# Side-chain replacements in a nanobody against a Macrococcus glutaredoxin family protein

Target sequence: MKELTLLVGNQCGLCNDAKIQIALAQEDADFAVHEININSDAALEEQYFMSIPVLLHNDVVIQEGHIDFVTILEYLSEN

Starting nanobody (VHH) sequence: QVQLQESGGGLVQAGGSLRLSCTTSGRILSNYIFSWFRQAPGEEREFVGAIQLSNSKTYYADSVKGRFTISRDNAKNTFYLQMNSLKTEDTAVYYCAAWLRHSGGGKDSNGYWGQGTQVTVSS

Here is the predicted structure of the unmutated complex.
Amino acid sequence: MKELTLLVGNQCGLCNDAKIQIALAQEDADFAVHEININSDAALEEQYFMSIPVLLHNDVVIQEGHIDFVTILEYLSEN
Amino acid sequence: QVQLQESGGGLVQAGGSLRLSCTTSGRILSNYIFSWFRQAPGEEREFVGAIQLSNSKTYYADSVKGRFTISRDNAKNTFYLQMNSLKTEDTAVYYCAAWLRHSGGGKDSNGYWGQGTQVTVSS
């Protein structure tokens, strides 16, 4: 089972939408998601504060900003 | 195998309403997720809403929640997107798509897309 990371933040207008998309993708694929709030880590905040939400698999950015379940499922089918 | 065709797009003034239709030419099984997406020129594709056909549960992007409603008419093999209180930001090509639940399948077998219908909201 793959493990993805969702980077979020305290001021994140698109993060709720990202969580909806992950839930839709989890209806059709078996994967886990770890949320990390970038505001708890200065290095993550510096690197990602303009990009959140960010969905990662290991070091690969699957999508950022507008995340959709179609892209998640396409990534998982290819990897 | 499913083919999808959108219709009902057009020009409408802000604050107005429009209903899009998505007619299917094949059977939509209860294990499909039916969805609407939109894309404006030079922008990334944006999720609008979805309905799980097995339980009729609906999902909407926060930007359209409360204004847009997804429905279906099984007798006509048609899905609808009712769009109310339209804003200029809603201007885009709207696409319907159907996705098999539990498909997990290969690269080009994950879902079916329509050709798109243009919605233009003028101020």

The site on this glutaredoxin family protein lies mainly on two helical stretches, Asn16 to Asp28 and Phe69 to Glu78. Its nonpolar residues, including Leu24, Phe69 and Val70, are bordered by acidic ones such as Glu27, Asp28 and Asp68. Numbering is sequential along each chain and follows no antibody scheme.

All structures and binding outcomes here are computed rather than measured. Each candidate is built from and compared with the parent, the best design up to that point.

## CDR2 and CDR3 around target Glu27 and Asp28

R101Y replaces a CDR3 arginine that rests against target Asp28. The variant is predicted to bind far less avidly than the parent. It has no reliable bound model, so contacts cannot explain why tyrosine fares poorly in this background.

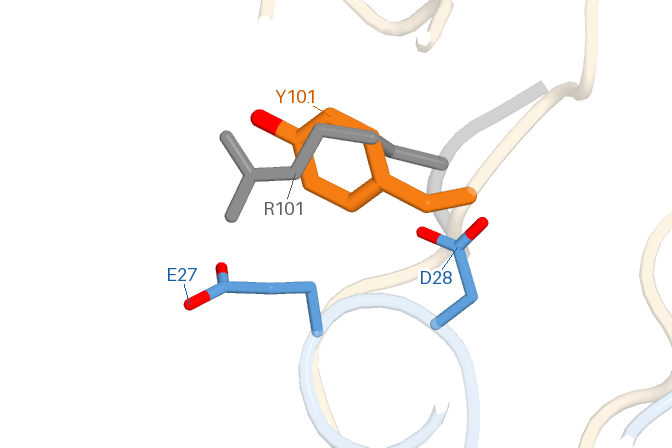
R101Y is overlaid on the parent's pose near target Glu27 and Asp28, with the old side chain gray, the new one orange and target residues blue. The close-ups each come from a single predicted structure, whose polar contacts are dashed; some don't hold up in repeat predictions, and the text doesn't count them.

Y59S replaces a CDR2 tyrosine lying against target Ile20 and Leu24. It is expected to render the binder far less potent, and no dependable pose emerges. Serine is probably too small to cover this nonpolar patch.

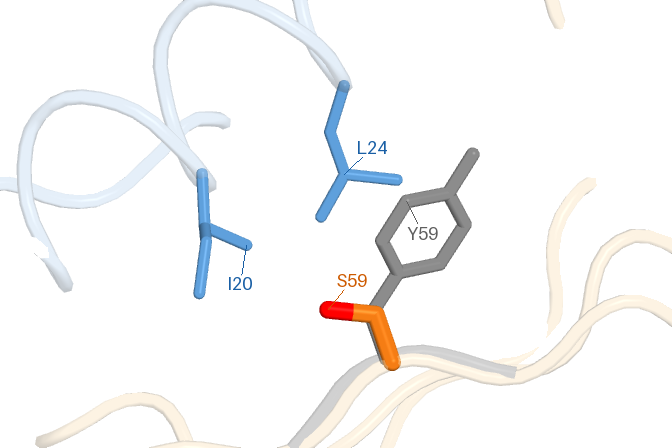
Y59S is overlaid on the parent's pose beside target Ile20 and Leu24.

Q52R changes a CDR2 glutamine that touches target Glu27. Predicted affinity rises, and this candidate becomes the parent. Binder Arg52 forms salt bridges with target Glu27 and Asp28, which apparently outweigh the loss of a backbone hydrogen bond between binder His102 and target Asp28.

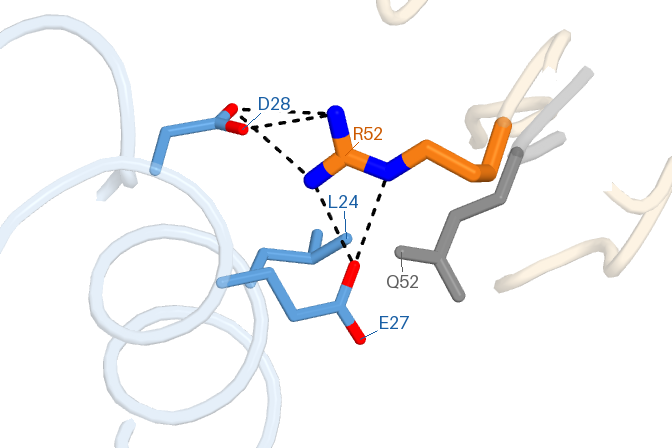
Q52R is shown with target Leu24, Glu27 and Asp28.

R52I+W99R+R101S alters that bridging arginine and two CDR3 residues. In the parent, Trp99 covers target Phe69, Val70, Leu73 and Glu74, while binder Arg101 hydrogen-bonds to the backbone of target Asp28. Modelled binding goes down. In a shifted pose, Ile52 touches target Leu24 and Glu27, Arg99 pairs with target Asp28 and meets Leu73, and Ser101 only grazes the target. A hydrogen bond from binder Tyr59 to target Glu27 also disappears. The new salt bridge seems insufficient to repay these losses.

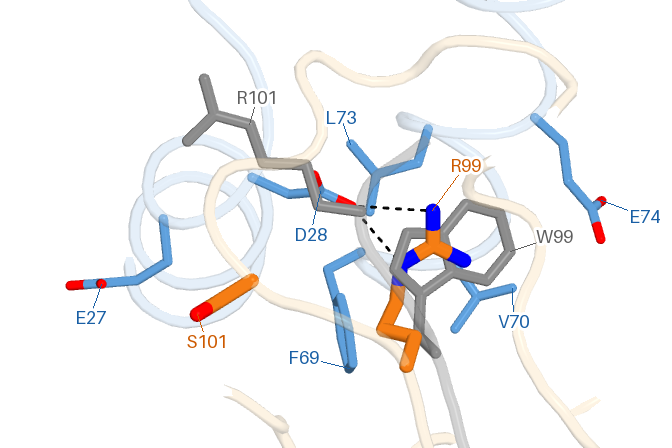
W99R and R101S are shown with target Glu27, Asp28, Phe69, Val70, Leu73 and Glu74.

R52I+W99R+K107L combines two of those replacements with one at CDR3 Lys107, which has no persistent target contact in this parent. The predicted interaction suffers greatly, and the binder cannot be placed with confidence. Losing both the Arg52 salt bridges and the binder's aromatic ring at 99 is a plausible cause, although no replacement is isolated.

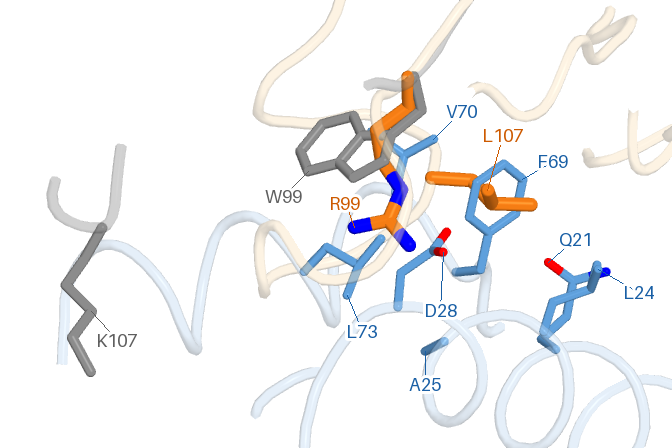
W99R and K107L are overlaid on the parent's pose, with target residues including Leu24, Asp28, Phe69 and Leu73.

## CDR1 and target Phe69

I33V shortens a CDR1 isoleucine that contacts target Leu24 and Phe69. The variant is predicted to bind more avidly than the parent and is carried forward. Binder Val33 keeps only the contact with target Phe69. A smaller branched side chain may fit more comfortably, but the contacts alone do not explain the gain.

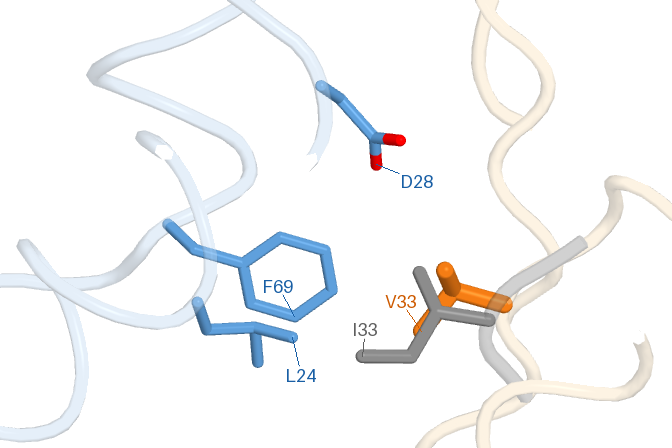
I33V is shown with target Leu24, Asp28 and Phe69.

## The target helix from Ile20 to Asp28

Y59H replaces a tyrosine that now lies against target Ile20 and Leu24 and hydrogen-bonds to Glu27. It is expected to leave the binder far less potent. Binder His59 retains only the contact with target Leu24, suggesting that the smaller, more polar ring cannot span the same surface.

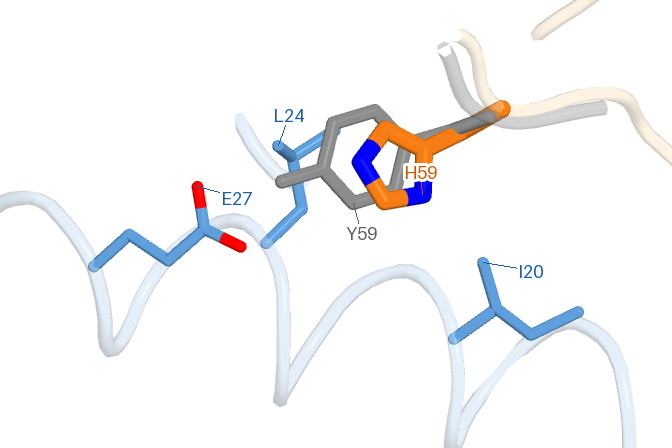
Y59H is shown with target Ile20, Leu24 and Glu27.

R52Y puts tyrosine in place of the arginine paired with target Glu27 and Asp28. Computed affinity falls sharply, and no trustworthy pose results. Tyrosine can donate a hydrogen bond but lacks the positive charge that probably suits this acidic pair.

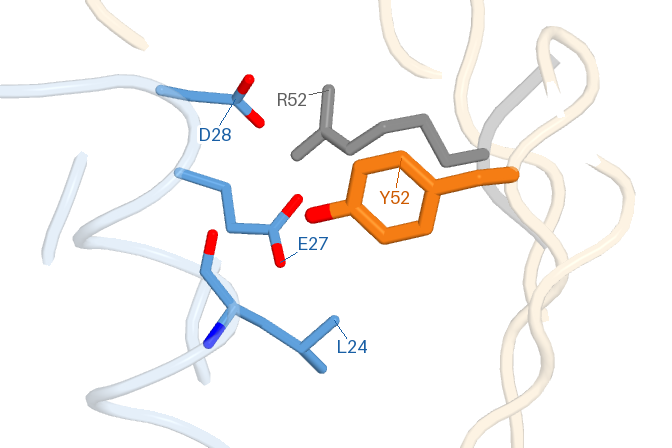
R52Y is shown with target Leu24, Glu27 and Asp28.

R52F exchanges the same salt-bridging arginine for phenylalanine. Predicted binding drops steeply, again without a settled pose. A nonpolar ring presumably offers the target's carboxylates little in return for displacing water.

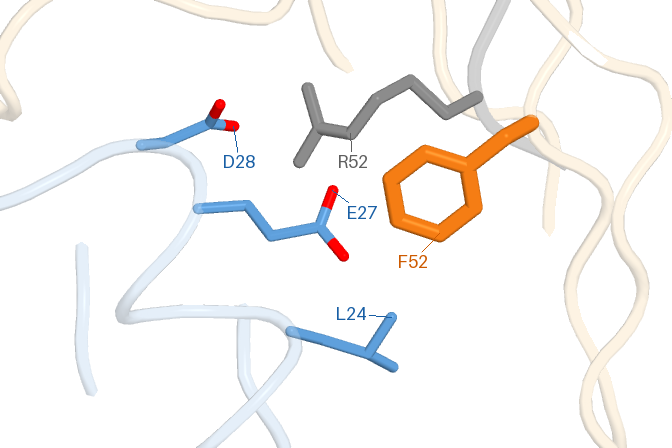
R52F is shown with target Leu24, Glu27 and Asp28.

K57A truncates a CDR2 lysine that forms a salt bridge with target Glu27. The modelled interaction suffers. Binder Ala57 makes no lasting target contact, so this charge pair appears to contribute even when binder Arg52 is present.

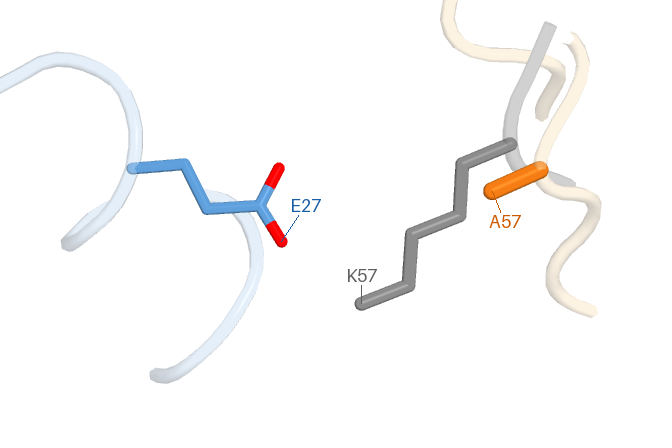
K57A is shown with target Glu27.

R52I+R101S+N110Y replaces the arginine bridging target Glu27 and Asp28, the arginine bonded to the Asp28 backbone, and a CDR3 asparagine that brushes target Ser77. The variant is predicted to bind far less avidly than the parent, and its placement is uncertain. Removing two positive charges beside the acidic pair may be responsible, though the three effects cannot be separated.

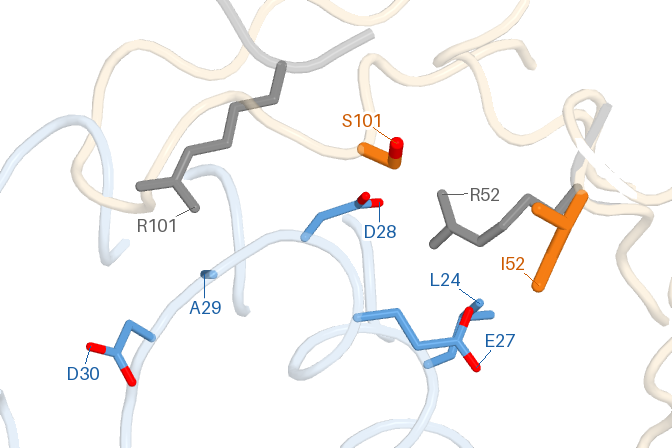
R52I and R101S are overlaid on the parent's pose near target Leu24 and Glu27 to Asp30.

Y59N substitutes asparagine for the tyrosine spanning target Ile20, Leu24 and Glu27. It is expected to make the binder less potent. Binder Asn59 still touches target Ile20 and Leu24 but makes no hydrogen bond to Glu27, probably because it lacks tyrosine's reach.

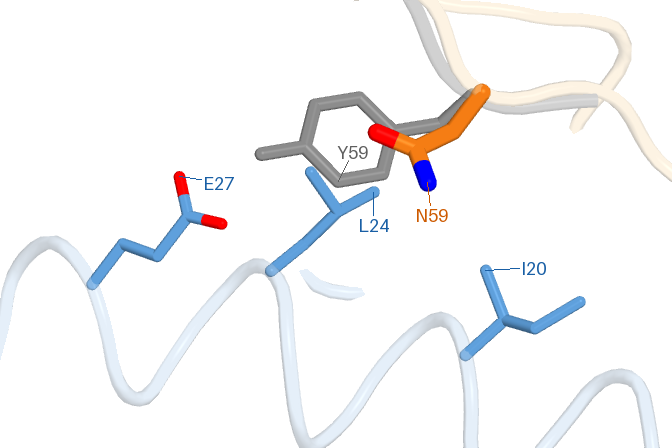
Y59N is shown with target Ile20, Leu24 and Glu27.

## CDR2 and CDR3 across both target helices

S56G+W99Y+R101Y is made in the parent carrying Q52R and I33V. Its CDR2 Ser56 has no stable target contact, Trp99 covers target Phe69, Val70 and Leu73, and Arg101 touches target Asp28 and bonds to its backbone. Predicted affinity rises sharply, and this candidate becomes the parent.

Binder Tyr99 keeps the tryptophan's partners and adds target Glu74. Binder Tyr101 lies across target Asp28, Ala29, Leu73 and Ser77, while Gly56 remains without a steady partner. Broader packing across both helices may explain the gain, but no single replacement can be credited. Because R101Y alone ranks far below the starting design, its effect seems to depend on the surrounding sequence.

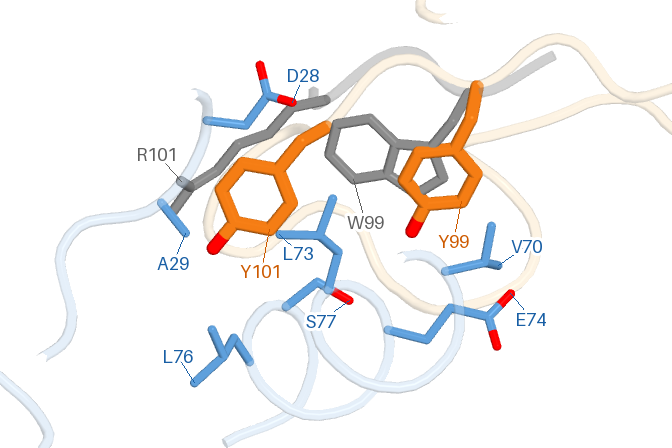
W99Y and R101Y are shown with target residues including Asp28, Ala29, Val70, Leu73, Glu74 and Ser77.

R52K substitutes lysine for the arginine that engages target Glu27 and Asp28. Computed binding falls steeply, and no convincing complex forms. Charge alone therefore seems insufficient, and arginine's longer reach and forked guanidinium group may be needed to engage both carboxylates.

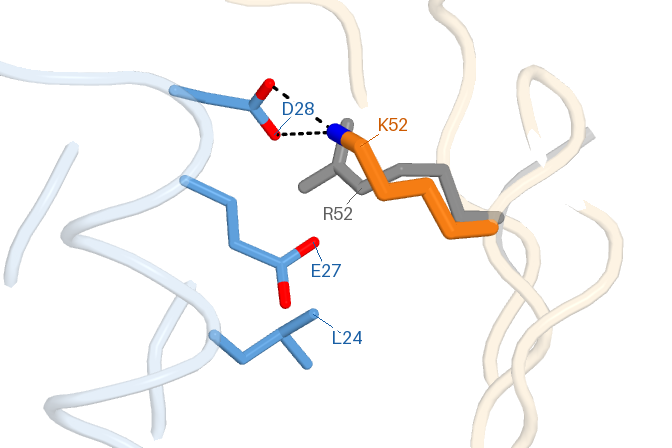
R52K is shown with target Leu24, Glu27 and Asp28.

R52N exchanges that same bridging arginine for asparagine. The predicted interaction suffers severely, leaving the pose unresolved. A short, neutral amide probably cannot reproduce the contacts with the acidic pair.

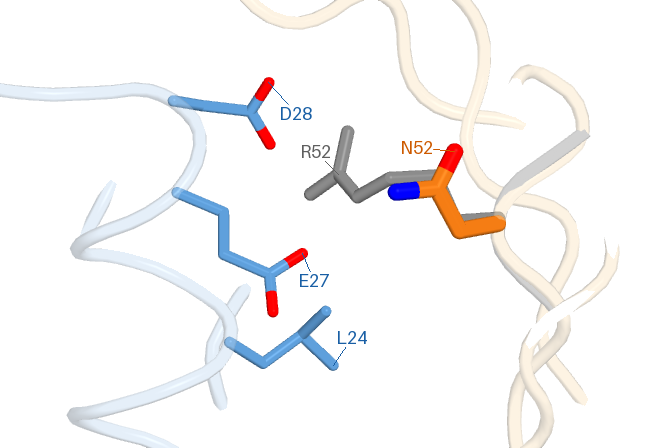
R52N is overlaid on the parent's pose near target Leu24, Glu27 and Asp28.

K57L+Y59L+K107E alters both loops. Binder Lys57 pairs with target Glu27, and binder Tyr59 bonds to that glutamate and touches target Leu24. Binder Lys107 now rests against target Glu74 and Glu78, with a backbone hydrogen bond to the latter. The variant is predicted to bind far less avidly than the parent and has no reliable pose. Leucine side chains cannot supply the polar bonds, and the new glutamate may be repelled by the target's, though the individual contributions are unknown.

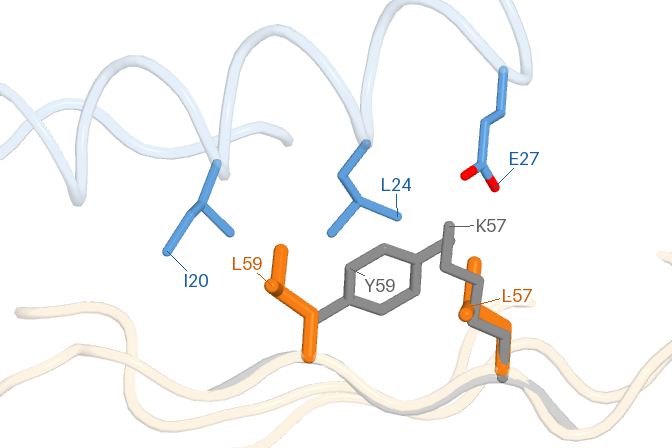
K57L and Y59L are overlaid on the parent's pose near target Ile20, Leu24 and Glu27.

## The whole interface

The best-ranked design carries I33V+Q52R+S56G+W99Y+R101Y. It is predicted to bind far better than the starting nanobody, with a confidently modelled interface.

Final sequence: QVQLQESGGGLVQAGGSLRLSCTTSGRILSNYVFSWFRQAPGEEREFVGAIRLSNGKTYYADSVKGRFTISRDNAKNTFYLQMNSLKTEDTAVYYCAAYLYHSGGGKDSNGYWGQGTQVTVSS

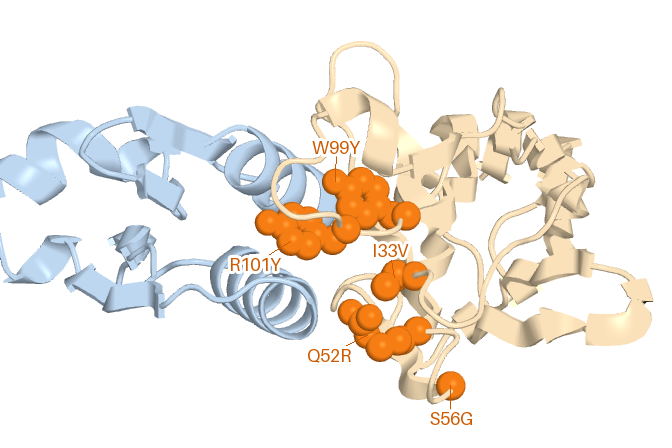
The final complex is shown with the target pale blue, the binder pale orange and side chains that differ from the start as orange spheres.

The predictions favor positive charge facing target Glu27 and Asp28, supplied by arginine at binder position 52 and lysine at 57. At binder position 59 they favor tyrosine, which combines packing against target Leu24 with a hydrogen bond to Glu27. They also favor valine at 33 and tyrosines at 99 and 101, a pair assessed only together with glycine at 56.

The framework, which is not varied, completes the modelled interface. Binder Phe37, Phe47 and Trp113 cover the nonpolar surface around target Leu24, Phe69 and Val70. Binder Arg45 pairs with target Asp68, and binder Asp62 hydrogen-bonds to target Asn16 and Asp17.

The predictions disfavor replacing binder Arg52, even with lysine, truncating Lys57, or shrinking Tyr59. Arginine at binder position 99 and glutamate at 107 also look unfavorable, although that evidence comes only from combined replacements.